Antibody recognition of a cotton phosphotransfer protein

The target was a histidine-containing phosphotransfer protein from Gossypium, or possibly one domain of it: MVGRTEHFVQLINSYCLDVESILAQLASSFDLPEVDFSKLAALAAEVTERSSRIGAEHVRLACVDLMRACEQMQKQKFLLALDWTKTEFTQTQNKLQVLVQMERRIMRLEAKQKI

The starting binder was an antibody Fv: VH: QVQLQQSDAELVKPGASVKISCKASGYNFTLFDMHWAKQKPEQGLEWIGYILIYNDKQKYNEKFKGKATLTADKSSSTAYMQLNSLTSEDSAVYFCKRGYLGHWGQGTTLTVSS VL: DIQMTQSPASLSVSVGETVTITCRASENIGENLAWYQQKQGKSPQLLVYAASKLMDGVPSRFSGSGSGTQYSLKINSLQSEDFGSYYCQHLGNTPRTFGGGTRLEIK

Computed backbone of the complex, before any changes:
Amino acid sequence: MVGRTEHFVQLINSYCLDVESILAQLASSFDLPEVDFSKLAALAAEVTERSSRIGAEHVRLACVDLMRACEQMQKQKFLLALDWTKTEFTQTQNKLQVLVQMERRIMRLEAKQKI
Amino acid sequence: QVQLQQSDAELVKPGASVKISCKASGYNFTLFDMHWAKQKPEQGLEWIGYILIYNDKQKYNEKFKGKATLTADKSSSTAYMQLNSLTSEDSAVYFCKRGYLGHWGQGTTLTVSS
Amino acid sequence: DIQMTQSPASLSVSVGETVTITCRASENIGENLAWYQQKQGKSPQLLVYAASKLMDGVPSRFSGSGSGTQYSLKINSLQSEDFGSYYCQHLGNTPRTFGGGTRLEIK
Repeated sequence: MVGRTEHFVQLINSYCLDVESILAQLASSFDLPEVDFSKLAALAAEVTERSSRIGAEHVRLACVDLMRACEQMQKQKFLLALDWTKTEFTQTQNKLQVLVQMERRIMRLEAKQKI
Repeated sequence: QVQLQQSDAELVKPGASVKISCKASGYNFTLFDMHWAKQKPEQGLEWIGYILIYNDKQKYNEKFKGKATLTADKSSSTAYMQLNSLTSEDSAVYFCKRGYLGHWGQGTTLTVSS
Repeated sequence: DIQMTQSPASLSVSVGETVTITCRASENIGENLAWYQQKQGKSPQLLVYAASKLMDGVPSRFSGSGSGTQYSLKINSLQSEDFGSYYCQHLGNTPRTFGGGTRLEIK
């Protein structure tokens, strides 16, 4: 039980840190003289995959618009889709942190019962 | 809840400098650009520039190069705009704004008067 | 730089009327255009992005349209809370210039 709860917390924290890093890479790559839409699409696909694994459907759906903008090579559409993806991730991260706090509270209560 | 809290109104003399702050809360400060805009009653809104919080790179409207300097402090989640060599033409309300689709700060009124 | 020409500069209208505000860009902006509402003494609030997409919570009496260089914001059946100033802004290459604004006043 304790090992399962720690594994769940580690999966959530890893997801949040990894997606934060990928979103930052997307933002910084856009200021380059030439926009590499293949690289941007690969990064967006990575967020999609990670979001699917943990059931973060709002983030996954936002990434569809990112990948579409990359396919169309449309810089302005990409900027709007990226801002939307960051917004959805922020909301999801806040919800996931509530779940982490709930799981840690359960872990503390279960530890008190084992005497 | 996303919030951008700007510093209080300023009354300053011509030739001085001022530093307007924009404190962010309710989100990861480094994920979004911070944009700044100027508004005078008779001239509407002007886009000043933005700062990429992640890497501290800035872009300026050419009109504001040399007038405005955009910085950020990641540890306090606060963006700053310094305005230099103030004249009466700099008297305006100044706004910070998160990204393209995001929230605006409440505005900071700057009055430059001798 | 992309110039945004907004018209009219001011408009005096009654509740229940239909209003159309226009923005012309000096070059094609590919529907990367936002509309803002600003009530007196307040910060601007985003109404429309991508030329035609309404933000959550914006009444359906607001609609944006246009493509290329020509864009419009339409307000059907104007309400008392709709009075204020309206601005367009392109969200493309820097500088991201605003239109000159439209003051919407009660007749």

The site was a mostly helical surface of the target, mixing hydrophobic, polar and charged side chains. Residues are numbered sequentially along each chain, with VH and VL marking those of the antibody. Nothing was measured in a laboratory: every structure and every outcome was computed. The starting Fv, which had no reliable modelled position on the target, served as the initial working design.

Round 1 tried VH F32->A, and predicted affinity fell. The mutation cut an aromatic side chain in CDR-H1 down to a methyl group. Neither version docked convincingly, so no particular contact could be blamed, and phenylalanine stayed.

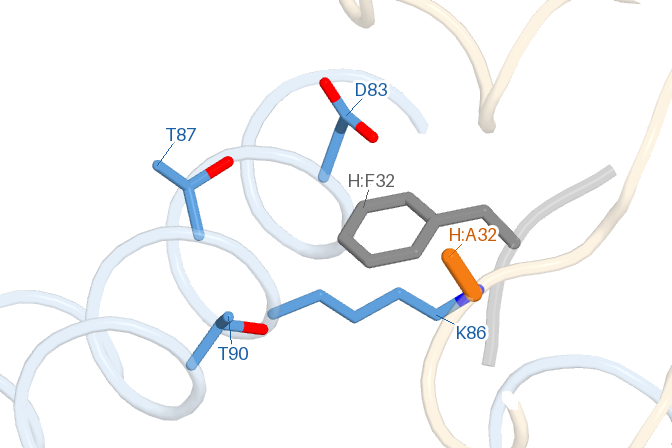
VH F32->A with target D83, K86, T87 and T90; in the close-ups the old side chain is gray, the new one orange and the target's residues blue. Dashes in these pictures mark polar contacts in a single prediction; only those that persist from model to model count as bonds in the text.

VL Y49->E, in round 2, lowered predicted affinity. A framework aromatic gave way to a flexible, negatively charged side chain. The complex remained too uncertain to show why this hurt, and the mutation was dropped.

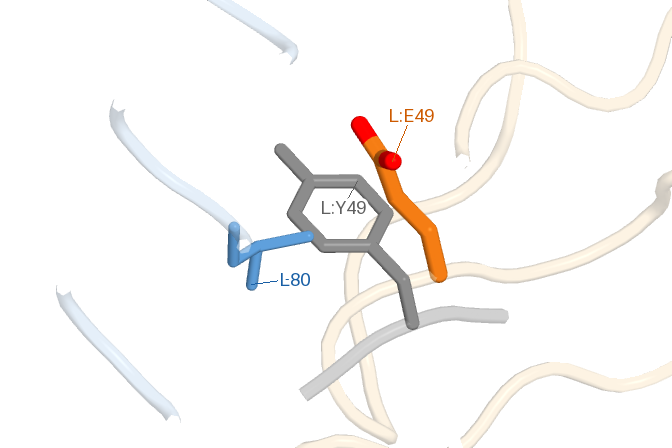
VL Y49->E with target L80.

With VH R98->K in round 3, predicted affinity declined. This CDR-H3 mutation preserved the positive charge but gave up arginine's flat, hydrogen-bonding guanidinium group. There was no dependable pose to interpret, and arginine was retained.

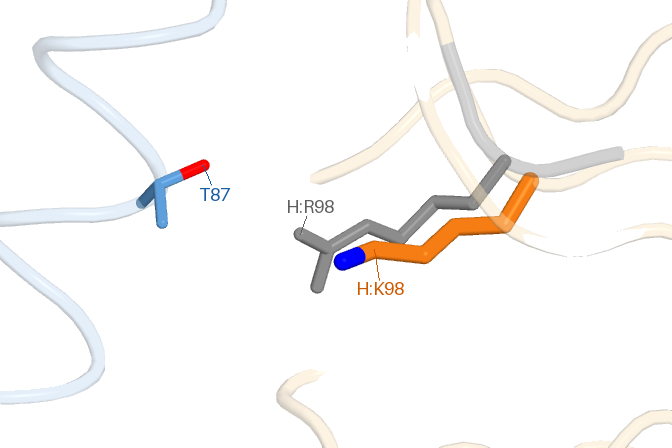
VH R98->K with target T87.

Round 4 tested VH F32->V, which reduced predicted affinity. Valine restored some of the hydrophobic bulk that alanine lacked, but the binding geometry stayed unresolved and the working design was unchanged.

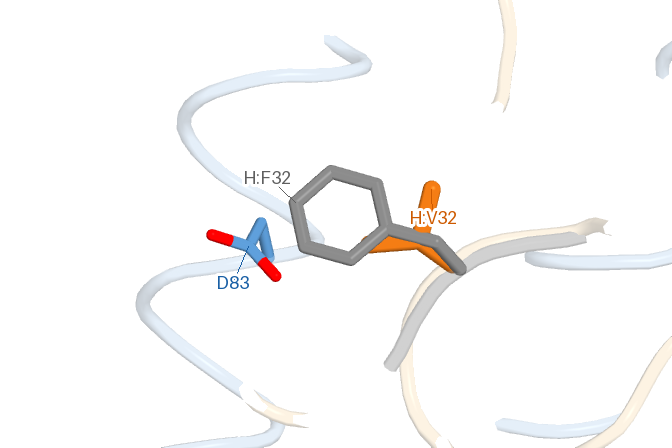
VH F32->V with target D83, the old binder superimposed on the new pose.

In round 5, VH D33->N brought a fall in predicted affinity. It removed a negative charge from CDR-H1 while nearly preserving the side chain's shape. No trustworthy contacts were available to explain this, and aspartate stayed.

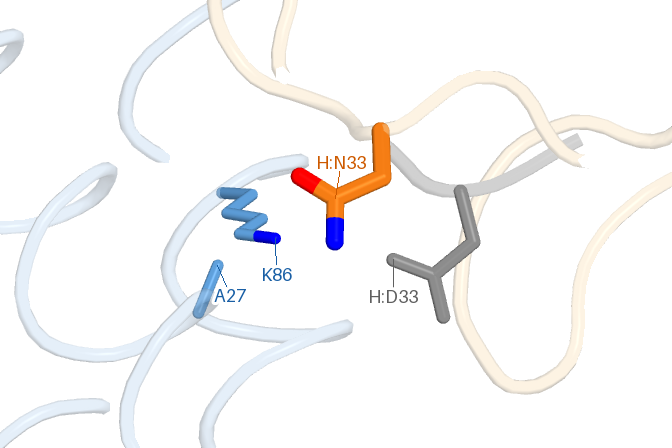
VH D33->N with target A27 and K86.

Round 6 combined VH G99->K/VL L91->P, and predicted affinity dropped. Lysine added bulk and charge to CDR-H3, while proline constrained the backbone of CDR-L3. Either could have disturbed its loop, but their effects were inseparable and the pose uncertain. Both were discarded.

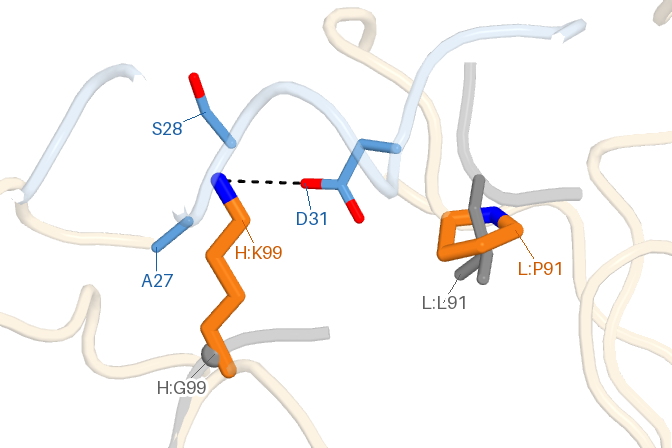
VH G99->K/VL L91->P with target A27, S28 and D31, the old binder superimposed on the new pose.

VH F32->R, in round 7, gave lower predicted affinity and was set aside. A long cationic side chain had now failed to replace the ring, as had two small nonpolar ones. This suggested a preference for a large hydrophobic group, although no credible pose supported the inference.

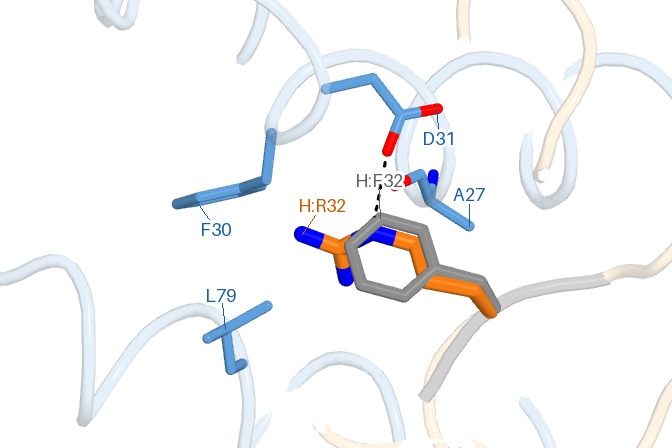
VH F32->R with target A27, F30, D31 and L79, the old binder superimposed on the new pose.

Round 8 introduced VH D33->I, and predicted affinity went down. Neither a polar nor a hydrophobic neutral residue had matched aspartate here. With the docking still unsettled, the reason was unclear, and the starting Fv remained the working design.

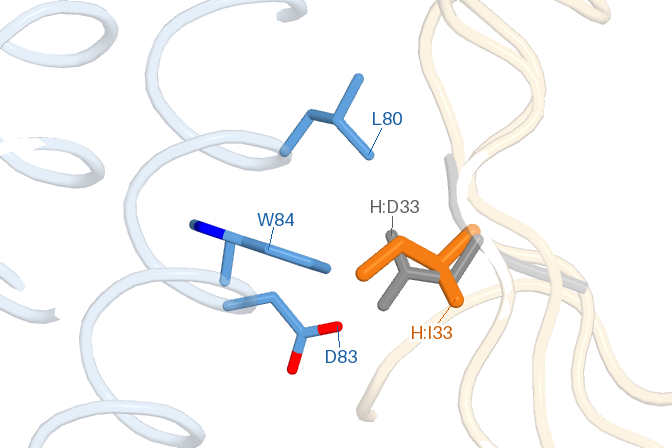
VH D33->I with target L80, D83 and W84, the old binder superimposed on the new pose.

With VH N28->T in round 9, predicted affinity rose. The Fv now took up a defined position, in which this CDR-H1 threonine hydrogen-bonded to target E20. A hydroxyl is a good donor to a carboxylate, and the compact, branched side chain may have held it in a suitable orientation. The mutation entered the working design.

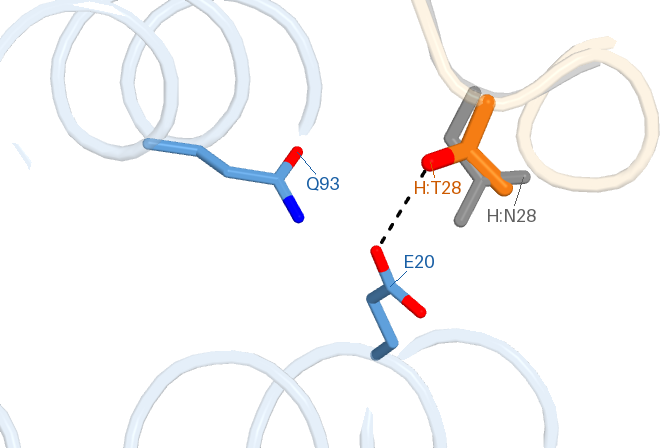
VH N28->T with target E20 and Q93.

Round 10 made VL G30->D, raising predicted affinity. The CDR-L1 glycine had only grazed target K77, whereas aspartate formed a salt bridge with it. Placing a negative charge beside the lysine was the likely source of the gain, and the mutation was kept.

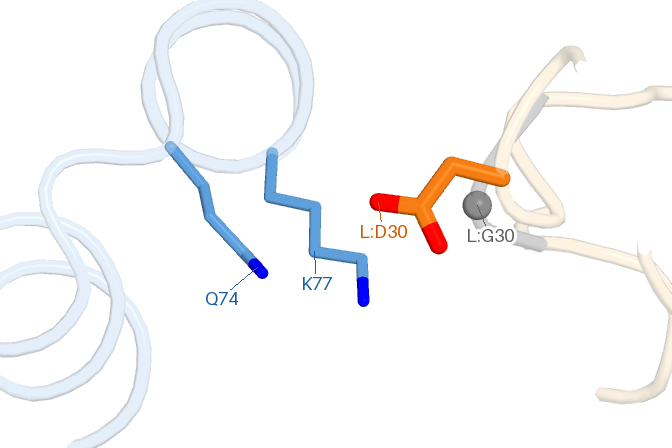
VL G30->D with target Q74 and K77.

The pair VH Y27->S/VL Y49->W lowered predicted affinity in round 11. In CDR-H1, tyrosine had lightly touched target T90, and serine made only glancing contact with target T90 and Q93. The VL tryptophan packed against target L80 and W84, where tyrosine had merely brushed W84. Elsewhere, VH K57 gained packing against target D31, while VH Y100 lost its packing on target L79. The added contacts evidently did not pay for what was lost, but neither mutation could be singled out. Both were dropped.

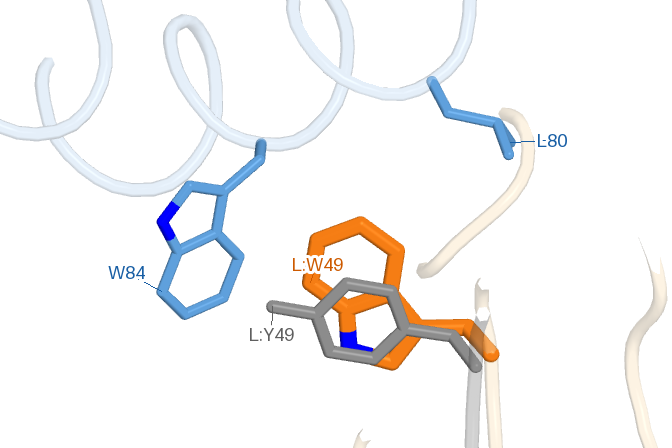
VL Y49->W with target L80 and W84.

Round 12 tried VH Y100->L, and predicted affinity increased. Like the tyrosine, this CDR-H3 leucine packed against target L79 and D83 and hydrogen-bonded to D83 through its backbone. The new contacts lay elsewhere: VL D30 packed against target K77, and VL Y49 both packed against and hydrogen-bonded to target W84. The smaller side chain may have let VL settle closer to the target. Leucine was carried forward.

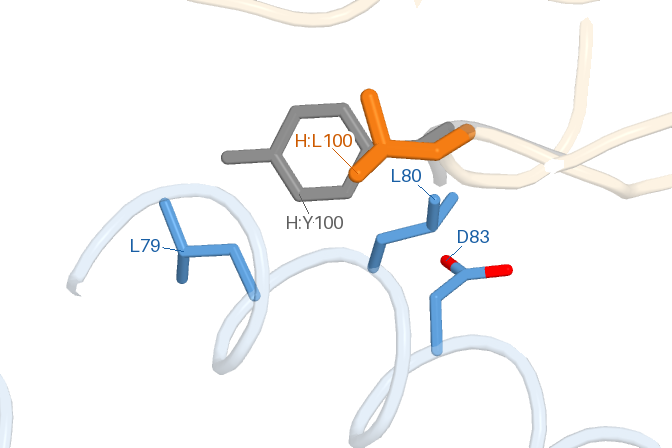
VH Y100->L with target L79, L80 and D83.

VL N32->S, in round 13, left predicted affinity essentially level. The CDR-L1 asparagine had skimmed target Q76, K77 and L80, and serine still skimmed Q76 and L80. Neither small polar residue appeared to contribute much, so asparagine stayed.

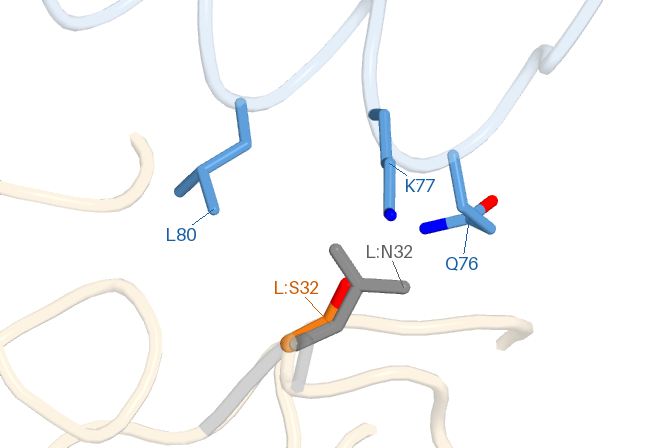
VL N32->S with target Q76, K77 and L80.

In round 14, VH Y54->K/VL G92->L made little difference to predicted affinity. The CDR-H2 tyrosine had packed on target A27, whereas lysine only grazed target A24. In CDR-L3, leucine turned glycine's faint contact with target Q76 into packing. VH T28 gained packing on target E20, but three contacts disappeared: the salt bridge from VH K57 to target D31, the packing of VL D30 on target K77, and the hydrogen bond from VL Y49 to target W84. Gains and losses may have cancelled, and neither mutation was adopted.

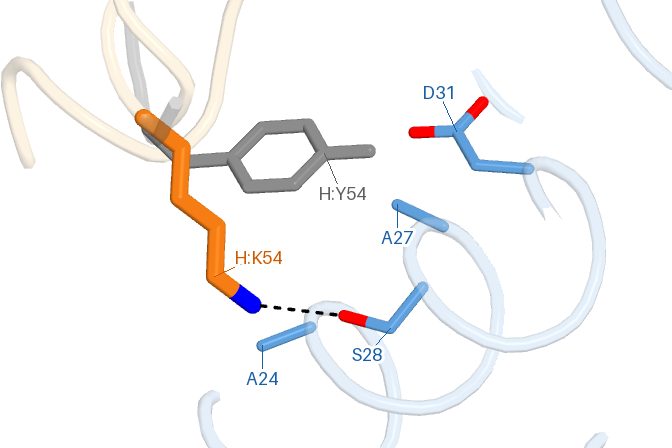
VH Y54->K with target A24, A27, S28 and D31.

Predicted affinity held steady with VH Q58->P in round 15. Neither glutamine nor proline made persistent contact with the target from this CDR-H2 position, which probably explained the indifference. The working design kept glutamine.

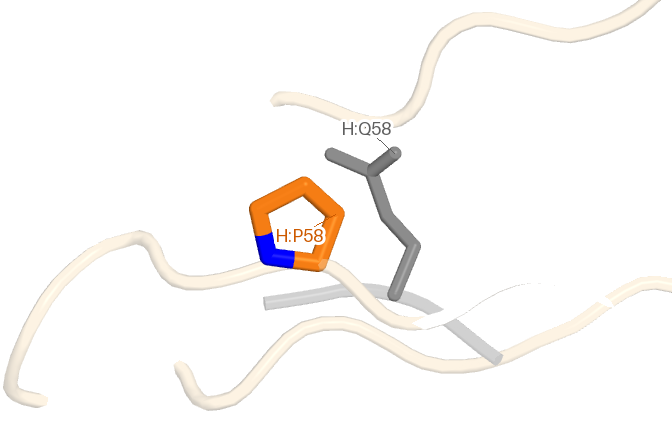
VH Q58->P, with no target residue near enough to be drawn.

Round 16 paired VL N32->V/VL G92->Y, and predicted affinity rose. Valine packed against target Q76 and L80, which asparagine had only skimmed, and tyrosine packed against Q76, which glycine had scarcely reached. VH T28 also gained packing on target E20. Packing was lost between VH L31 and target L23, VH F32 and target D83, and VH Y54 and target A27. Better coverage of the target's leucine and glutamine plausibly outweighed these losses, although neither mutation was tested alone. Both were kept.

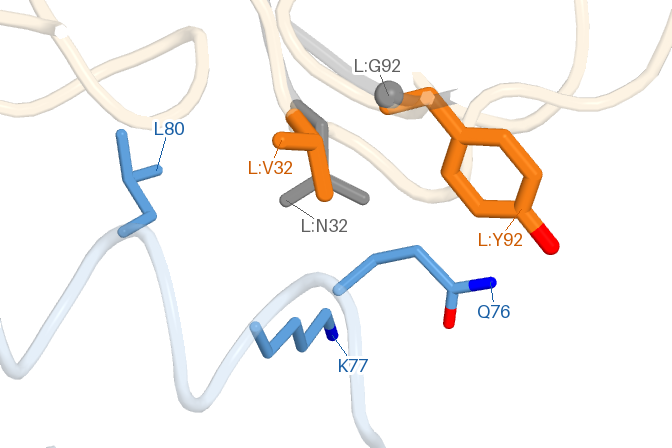
VL N32->V/VL G92->Y with target Q76, K77 and L80.

The best design overall therefore carried VH N28->T/VH Y100->L/VL G30->D/VL N32->V/VL G92->Y. Its predicted affinity was far above that of the starting Fv, and its interface was modelled with confidence: VH: QVQLQQSDAELVKPGASVKISCKASGYTFTLFDMHWAKQKPEQGLEWIGYILIYNDKQKYNEKFKGKATLTADKSSSTAYMQLNSLTSEDSAVYFCKRGLLGHWGQGTTLTVSS VL: DIQMTQSPASLSVSVGETVTITCRASENIDEVLAWYQQKQGKSPQLLVYAASKLMDGVPSRFSGSGSGTQYSLKINSLQSEDFGSYYCQHLYNTPRTFGGGTRLEIK

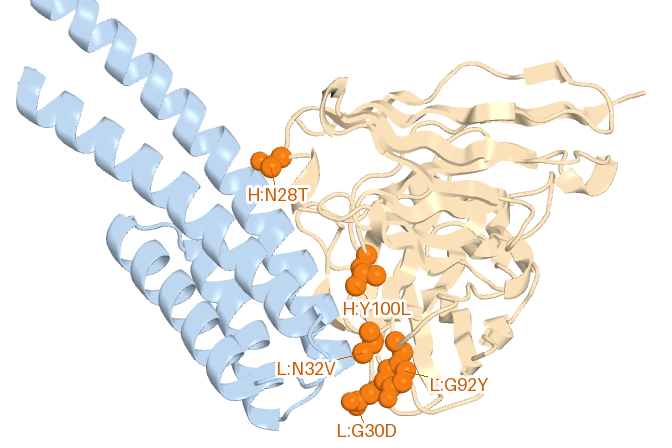
The whole final complex, with the target pale blue, the binder pale orange and the side chains that differ from the start as orange spheres.

Against this target, the predictions favored hydrophobic coverage of its L79, L80 and W84. Leucines at VH 100 and VH 101 supplied much of it, and both made backbone hydrogen bonds to target D83. VL Y49 and VL M55 also covered W84, with the tyrosine adding a hydrogen bond. Alongside, a compact nonpolar residue at VL 32 and an aromatic one at VL 92 were favored as a pair against target Q76. CDR-H1 extended the interface, with VH Y27, L31 and F32 packing over target K86, T87, F89 and T90.

Around this core, the predictions favored complementary polar groups: a small hydroxyl at VH 28 for target E20 and an acid at VL 30 for target K77. Lysines at VH 57 and VL 53 paired with target D31 and D65, though neither was varied.

The mutations to avoid, on these predictions, were small or charged replacements for VH F32, glutamate at VL 49, lysine at VH 98, and the pairs VH G99->K/VL L91->P and VH Y27->S/VL Y49->W. Aspartate was also preferred to asparagine or isoleucine at VH 33, despite ending up near the like charge of target D83. Most of these cautions arose before the Fv had a settled pose, so they were less secure than the preference for nonpolar packing bordered by matched charges and hydrogen bonds.